Designing a nanobody against a bacterial DNA methylase

Our target is a protein from Bacilli annotated as an N-6 adenine-specific DNA methylase, possibly just one domain of it. The site is largely helical, with adjoining loops, and mixes acidic and hydrophobic side chains.

Here is the target: MDQELKDSIMGALELVIDPELGVDIVNLGLVYDVEMDEEGKATVTMTLTSMGCPLAGTIVDQVKRALADIPEVKETDVNIVFNPPWSKDMMSRYAKIALGIR

And here is the starting binder, a 126-residue nanobody: QVQLQESGGGLVQAGGSLRLSCAASGRTVRFLPMGWYRQAPGKEREFVATIAFAGITNYADSVKGRFTISRDNAKNTVYLQMNSLKPEDTAVYYCAALRWKRDISYYYGEEDVTYWGQGTQVTVSS

Modelled complex:
């Protein structure tokens, strides 16, 4: 996947807000990887802030919607993983400031 | 092919206002962070403001409170509203599309710029 396409996917994923925290999943450090195959199927490998998050389906739907506007992306799969487990150290400085975390 | 076209520059008296526009074309530029840079005569080009696709902004200290960056994602257009203009704001203003970075700091350097516009002259007379 070329860098410009990857940049566009990551930029679009910033629209996906974790509804509990009010910060986008990219700045929260929830997105671990993005790949795309030759047929235009994007796979977003990501985690959640906790294993029992009841909003996983909502976040997955938002990821699919965010990427649907990118012409090269024909289909989106979301792969939820919990290894490595998420921690607050994975957040960007923007996210830490937004949430009042040191 | 990505193209950035600025408009809205001109001559204005100190204390006045101008609004710059930057129309962007190209499939993937739509989702990139966008910014404005400026170059005064005899000086290096400097950062003015950036805006992410989702709306997060950052400003140079010298323009905070006077300039406002905004974007219309449907029109793929970025704006710079410049109020309370000073002679020191006289420069060529460049629209820029930037490579995406996760940890968007409060500052984008020129090393992050992927595409430049041609520039529009802003002249502020005393």
């Amino acid at each position: 996947m070329d860098q410009e396409l990857k940049d566009s996917i990551m930029g679009a994923l910033e629209l996906v807000i974790d509804p509990e925290l009010g910060v986008d999943i990219v700045n929260l450090g929830l997105v671990y990887d993005v790949e795309m195959d030759e047929e235009g199927k994007a796979t977003v490998t990501m985690t959640l802030t906790s294993m029992g998050c009841p909003l996983a389906g909502t976040i997955v739907d938002q990821v699919k919607r965010a990427l649907a506007d990118i012409p090269e992306v024909k289909e989106t799969d979301v792969n939820i993983v919990f290894n490595p487990p998420w921690s607050k150290d994975m957040m960007s400085r923007y996210a830490k400031i937004a949430l009042g975390i040191r | 092919q990505v193209q950035l076209q600025e408009s809205g520059g001109g001559l204005v008296q100190a204390g006045g206002s101008l609004r710059l526009s930057c129309a962007a074309s190209g499939r993937t530029v739509r989702f990139l962070p966008m910014g404005w840079y400026r170059q005064a005569p005899g000086k290096e080009r400097e950062f003015v403001a950036t805006i992410a696709f989702a709306g997060i902004t950052n400003y140079a200290d010298s323009v905070k409170g006077r300039f406002t960056i905004s974007r219309d994602n449907a029109k793929n257009t970025v704006y710079l509203q410049m109020n309370s203009l000073k002679p020191e704001d006289t420069a060529v203003y460049y629209c820029a599309a930037l490579r995406w970075k996760r940890d968007i700091s409060y500052y984008y350097g020129e090393e992050d710029v992927t595409y430049w516009g041609q520039g529009t002259q802003v002249t502020v007379s005393s």

Numbering runs sequentially along each chain, without an antibody scheme. At the start, the binder's CDR1 loop lies against target E4, D7, S8, A12, D69 and I70. CDR2 covers target G11, A12, E14, L15 and Y94, while CDR3 stretches from target E4 and D7 across V26 to R93. Every structure and binding outcome here is a computer prediction, with nothing measured. Each trial changes the best binder so far, which we call the reference.

1. We begin with T28->Y and F31->W in CDR1. Once this variant is considered, binding is expected to increase relative to the starting design. Y28 trades a hydrogen bond to target E4 for one to E72 and adds packing against L5. W31 keeps phenylalanine's contacts with target S8, A12, D69 and I70 and also reaches P71, while binder R27 gains a salt bridge to target E72. Larger rings plausibly cover this surface better, though neither can be credited alone. Both are carried forward.

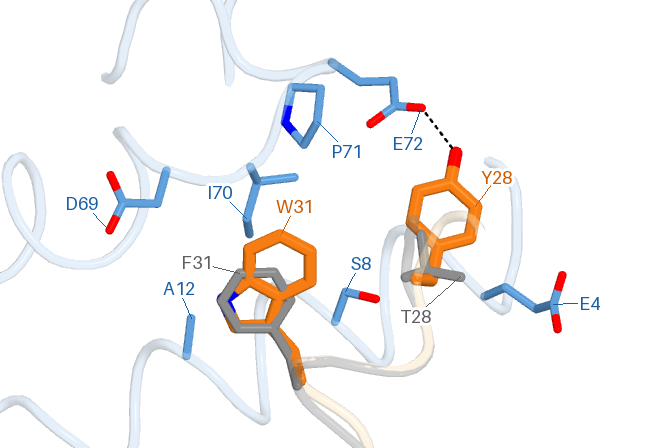
T28->Y and F31->W, with old side chains gray, new ones orange, and target E4, S8, A12, D69, I70, P71 and E72 blue. Throughout, dashed lines are the polar contacts of just the one model drawn; the text counts only contacts that most of the models share.

2. Under W31->R and Y106->E, predicted affinity moves downward. R31 hydrogen-bonds to the backbone of target D69 but gives up packing against D69 and P71. In CDR3, E106 loses tyrosine's contact with target R93. Either loss could matter, and we keep the reference.

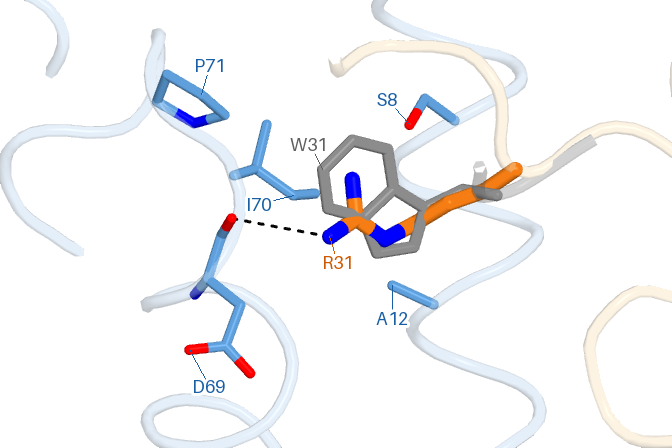
W31->R beside target S8, A12, D69, I70 and P71.

3. With Y106->E alone, the modelled interaction keeps roughly the strength of the reference, which stays. Contact with target R93 again disappears, and no steady salt bridge replaces it. That contact seems dispensable, which points to W31->R as the cause of the previous decline.

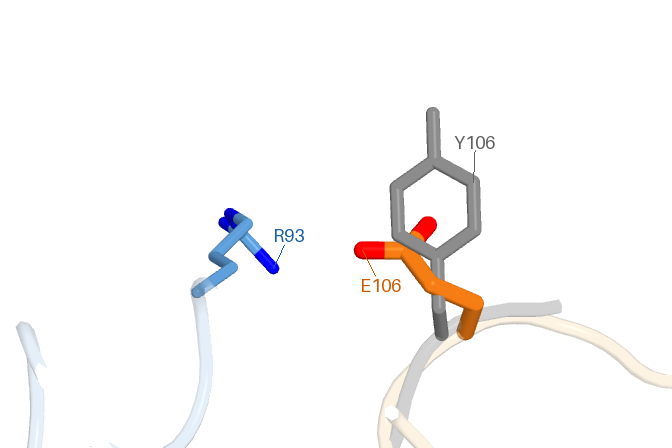
Y106->E beside target R93.

4. Once R102->T is made in CDR3, binding is expected to decrease. Arginine hydrogen-bonds to the target backbone at V26 and M90 and lies against V26, N27 and S92. Threonine only grazes target S92, and is probably too short to span this region. The change is dropped.

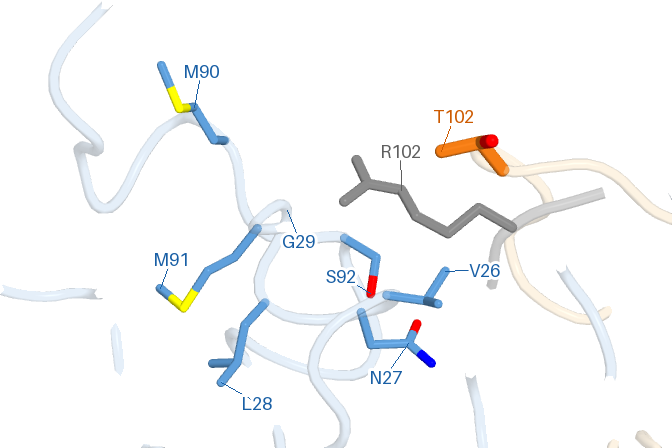
R102->T near target V26, N27, M90 and S92.

5. Under Y28->N and W100->G, predicted affinity moves sharply downward. In the reference, Y28 bridges target E4 and E72, while W100 in CDR3 rests on target D7, M10, E14 and V26. The variant cannot be placed reliably, so its contacts are unknown. Removing two large rings probably costs much packing, but we cannot divide the blame.

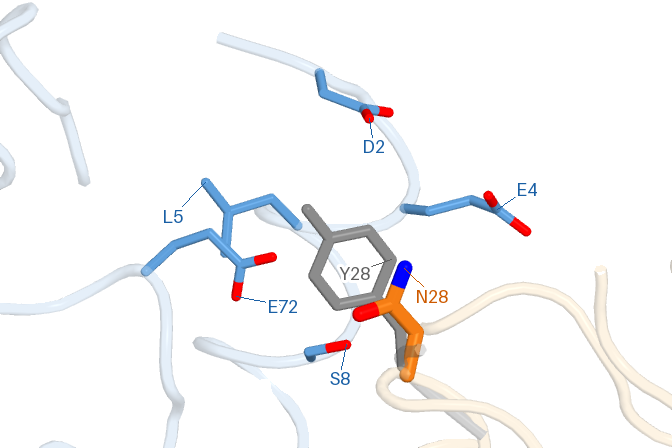
Y28->N laid onto the earlier design's pose, near target D2, E4, L5, S8 and E72.

6. With F53->M and A54->Y in CDR2, the computed interaction loses strength against the reference. M53 exchanges target A12 for E14, and Y54 leaves target L15 to reach D24, N27 and Y94. Meanwhile, binder R102 stops packing against target V26 and N27. The added bulk may disturb its neighbours, so new contacts need not mean progress.

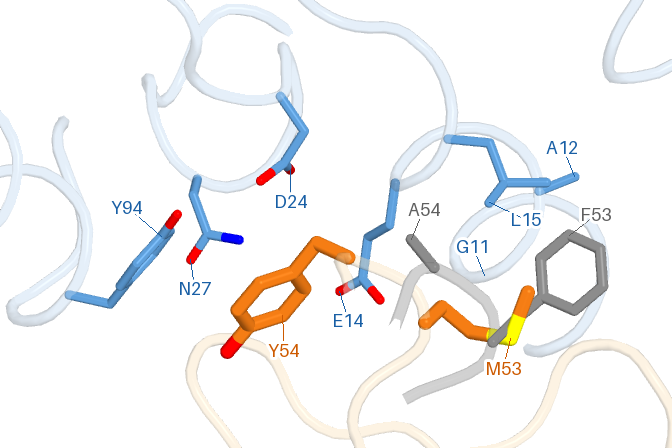
F53->M and A54->Y among target A12, E14, L15, D24, N27 and Y94.

7. Once R27->K in CDR1 is paired with R102->T, binding is expected to stay about level. T102 again lacks arginine's hydrogen bonds to the target backbone. K27 preserves the salt bridge to target E72 and adds packing against P71 and E72. Since R102->T alone does worse, lysine may be compensating. Neither change is adopted.

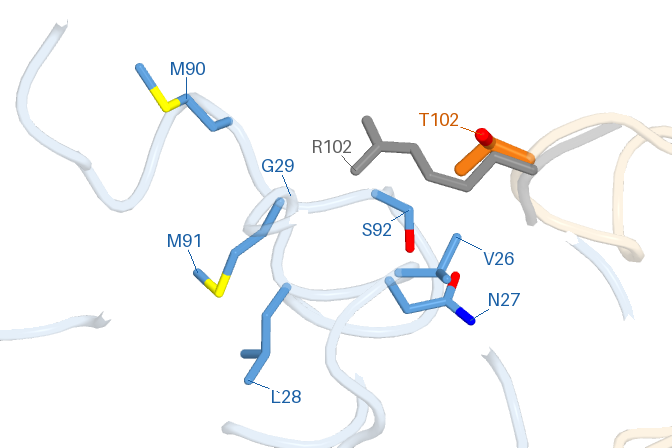
R102->T with target V26 through G29 and M90 through S92.

8. Under W31->S, modelled affinity moves downward. Serine hydrogen-bonds to target S8 and sits against G11 and A12, but no longer reaches D69, I70 or P71. Binder Y28 also loses its hydrogen bonds. New polar contacts on the helix apparently cannot replace a ring that spans helix and loop.

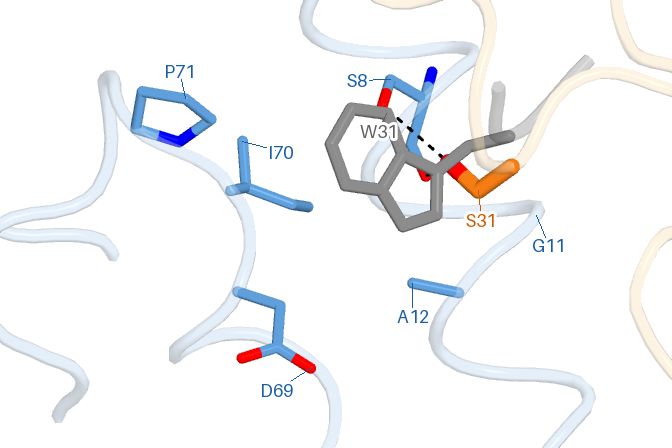
W31->S beside target S8, G11, A12, D69, I70 and P71.

9. With L32->K in CDR1, the predicted interaction gains strength over the reference. Leucine rests on target D7, whereas lysine merely brushes E4, and some contacts elsewhere disappear. The contacts do not explain the gain, although a positive charge may suit this acidic neighbourhood. K32 joins the reference.

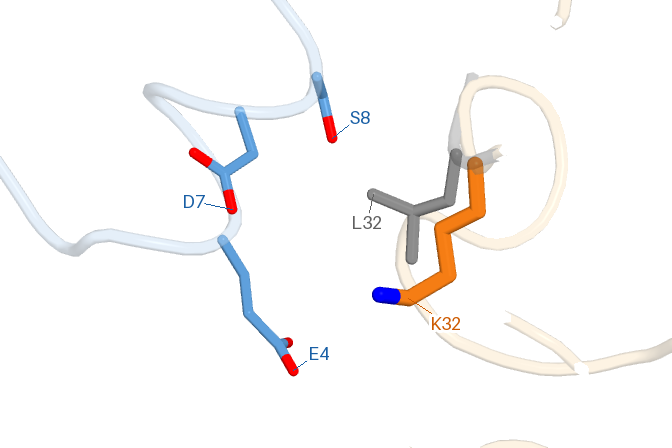
L32->K near target E4, D7 and S8.

10. Once W31->F and I104->P are introduced, binding is expected to decrease steeply. F31 loses target D69 and P71. In CDR3, P104 meets target Y94, where isoleucine has no lasting contact, but binder R102 and D103 lose some packing. The smaller ring and proline's constraint on the loop could both contribute.

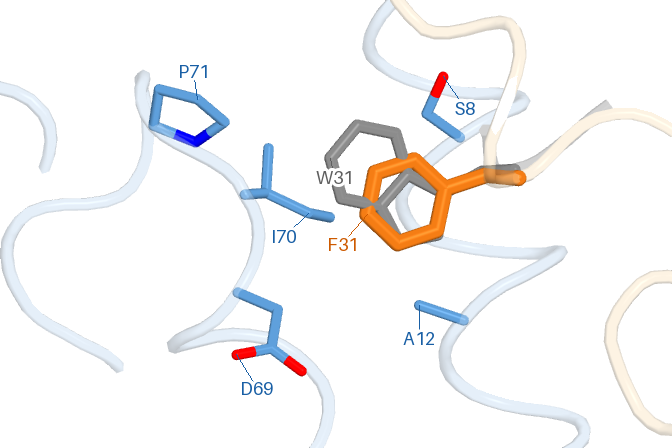
W31->F beside target S8, A12, D69, I70 and P71.

11. Under Y106->T, computed affinity hardly moves, and the reference stands. Threonine, like glutamate earlier, gives up the packing against target R93. Two different replacements now suggest that this tyrosine contributes little.

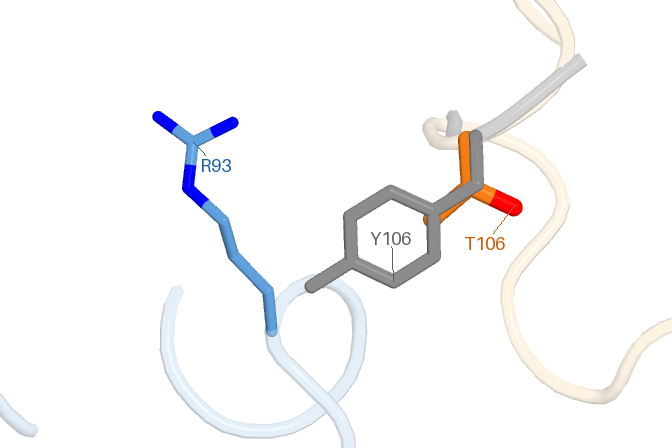
Y106->T beside target R93.

12. With A52->R in CDR2 and G109->N in CDR3, the modelled interaction gains strength. Alanine scarcely reaches target E14, while arginine lies against it and forms a salt bridge. Binder position 109 makes no steady contact before or after, and binder D103 loses its hydrogen bonds to the backbone of target R93 and Y94. The new charge pair is the likeliest explanation, though it is not tested alone. Both changes go forward.

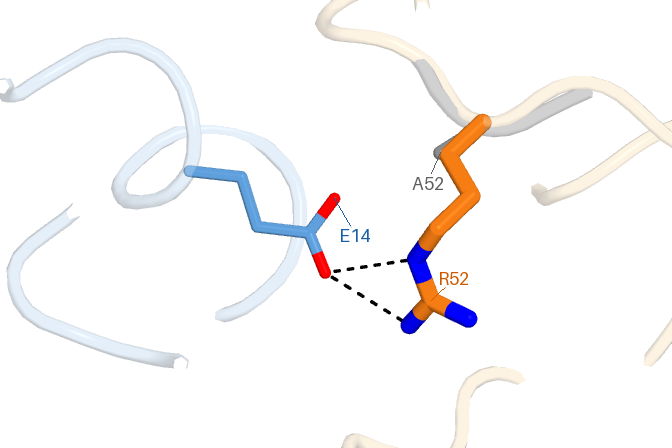
A52->R beside target E14.

13. Once A54->Y and W100->I are considered together, binding is expected to fall far below the reference. A54 normally sits against target E14 and L15, and W100 donates a hydrogen bond to target E14, which isoleucine's side chain cannot do. No trustworthy bound arrangement emerges, so crowding and lost ring contacts remain only possible explanations.

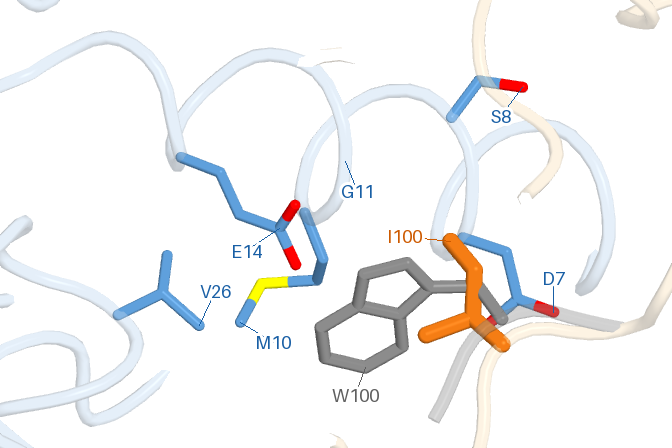
W100->I laid onto the earlier design's pose, near target D7, M10, E14 and V26.

14. Under Y28->T and W31->F, which restore the starting residues, predicted affinity drops sharply. T28 retains only a glancing contact with target E4, losing L5, S8 and E72, and F31 falls short of target P71. This mirrors the first trial and suggests that the larger pair still matters alongside the later changes.

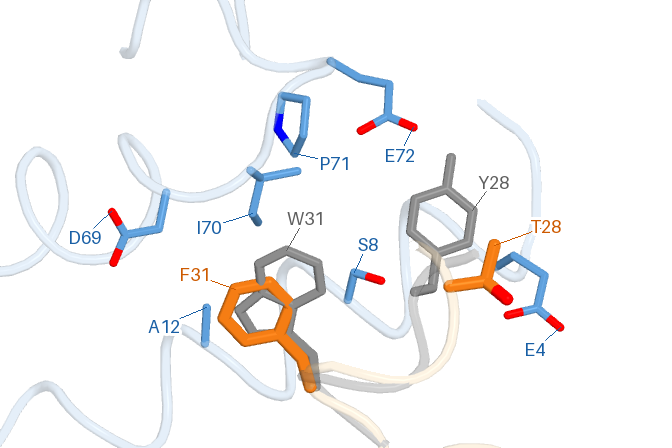
Y28->T and W31->F among target E4, S8, A12 and D69 through E72.

15. With W100->V and R102->L, the computed interaction loses a great deal of strength. Neither aliphatic side chain can supply the old hydrogen bonds to target E14 or to the backbone of V26 and M90. The variant's placement is too uncertain to read contacts from, but hydrophobic character alone seems insufficient here.

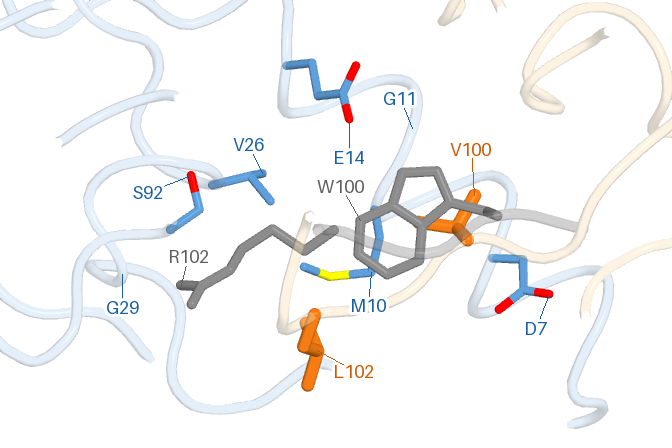
W100->V and R102->L near target D7, M10, E14, V26 and S92.

16. Once W100->Y and R102->N are made, binding is expected to decrease greatly. Y100 still hydrogen-bonds to target E14 and contacts D7 and M10, adding packing on G11 and E14 but losing V26. N102 only skims target M10, V26 and N27, without arginine's backbone bonds. Keeping a ring and polar groups apparently does not make up for the pair's shorter reach.

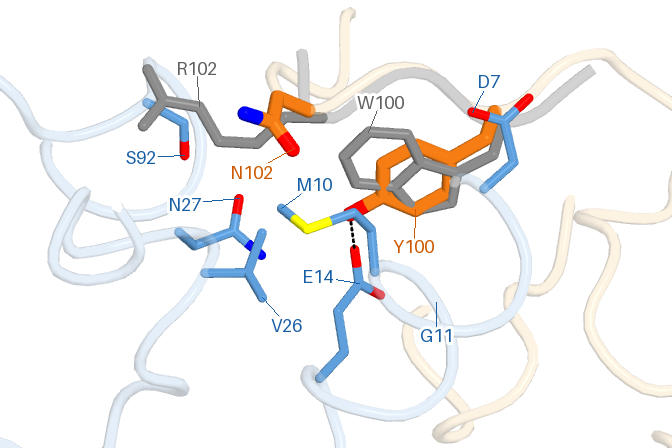
W100->Y and R102->N near target D7, M10, E14, V26, N27 and S92.

17. Under W31->V and R102->Q, modelled affinity moves far downward. These changes shorten the side chains that reach target P71 on one side of the site and M90 on the other. Weakening both areas could explain the result, but there is no dependable structure to show it.

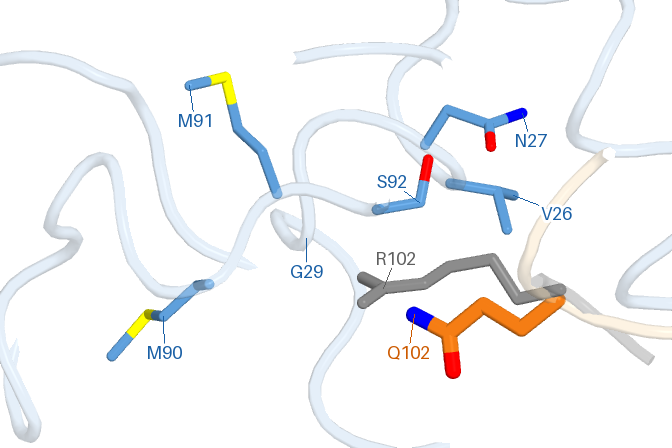
R102->Q near target V26, N27, M90 and S92.

18. With W31->A alone, the predicted interaction loses much of its strength. Alanine touches target S8, G11 and A12 but leaves D69, I70 and P71, and binder Y28 loses its hydrogen bond to target E72. Binder R30 settles against target D69, evidently without making up the difference. This single change is our clearest evidence for a large ring at position 31.

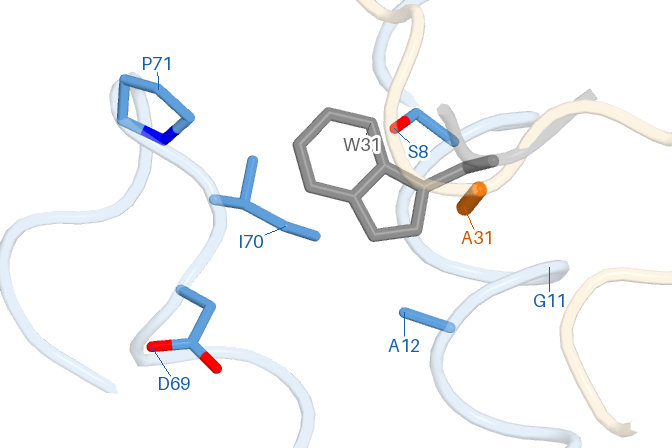
W31->A beside target S8, G11, A12, D69, I70 and P71.

19. Once R27->S and I56->Y are combined, binding is expected to stay about level with the reference. S27 loses the salt bridge to target E72. In CDR2, Y56 keeps contact with target Y94 and adds packing and a hydrogen bond to D24. Gain and loss may cancel, or both may be small, and neither change is kept.

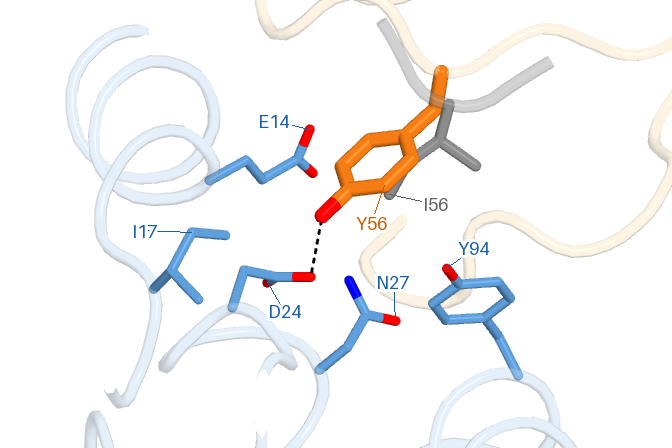
I56->Y near target E14, I17, D24, N27 and Y94.

The best design overall comes from trial 12. It carries T28->Y, F31->W, L32->K, A52->R and G109->N, and is predicted to bind far better than the start, with a confidently modelled interface.

Here is its sequence: QVQLQESGGGLVQAGGSLRLSCAASGRYVRWKPMGWYRQAPGKEREFVATIRFAGITNYADSVKGRFTISRDNAKNTVYLQMNSLKPEDTAVYYCAALRWKRDISYYYNEEDVTYWGQGTQVTVSS

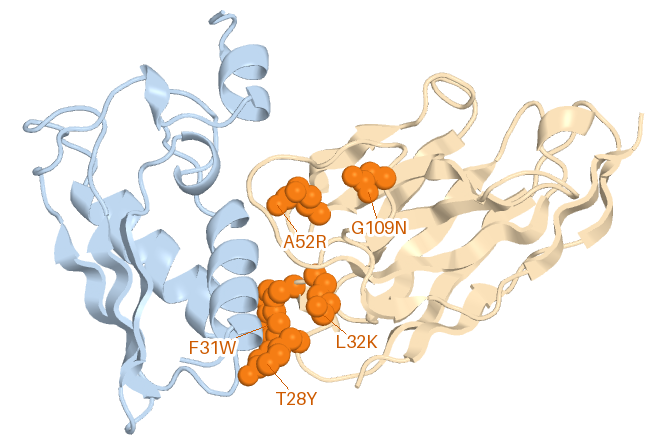
The whole final complex, with the target pale blue, the binder pale orange, and side chains that differ from the start as orange spheres.

So what does this target want from a binder? The predictions favor large aromatics in CDR1, with Y28 and especially W31 linking the target's helix around S8 to its loop from D69 to E72. They also favor positive charge near the acidic helix: K32 near target E4 and D7, and probably R52 against target E14. In CDR3, they favor the long R102 for reaching the target backbone at V26 and M90, and W100 for packing while hydrogen-bonding to target E14. Every variant lacking W100 fares far worse, though each carries a second change.

Binder F53 and A54 are better left against target L15 than swapped together for methionine and tyrosine. Position 106 is tolerant, and positions 27 and 56 may be too. Above all, the predictions advise against replacing W31, shortening the side chains at 100 and 102, or judging a change only by the contacts it adds.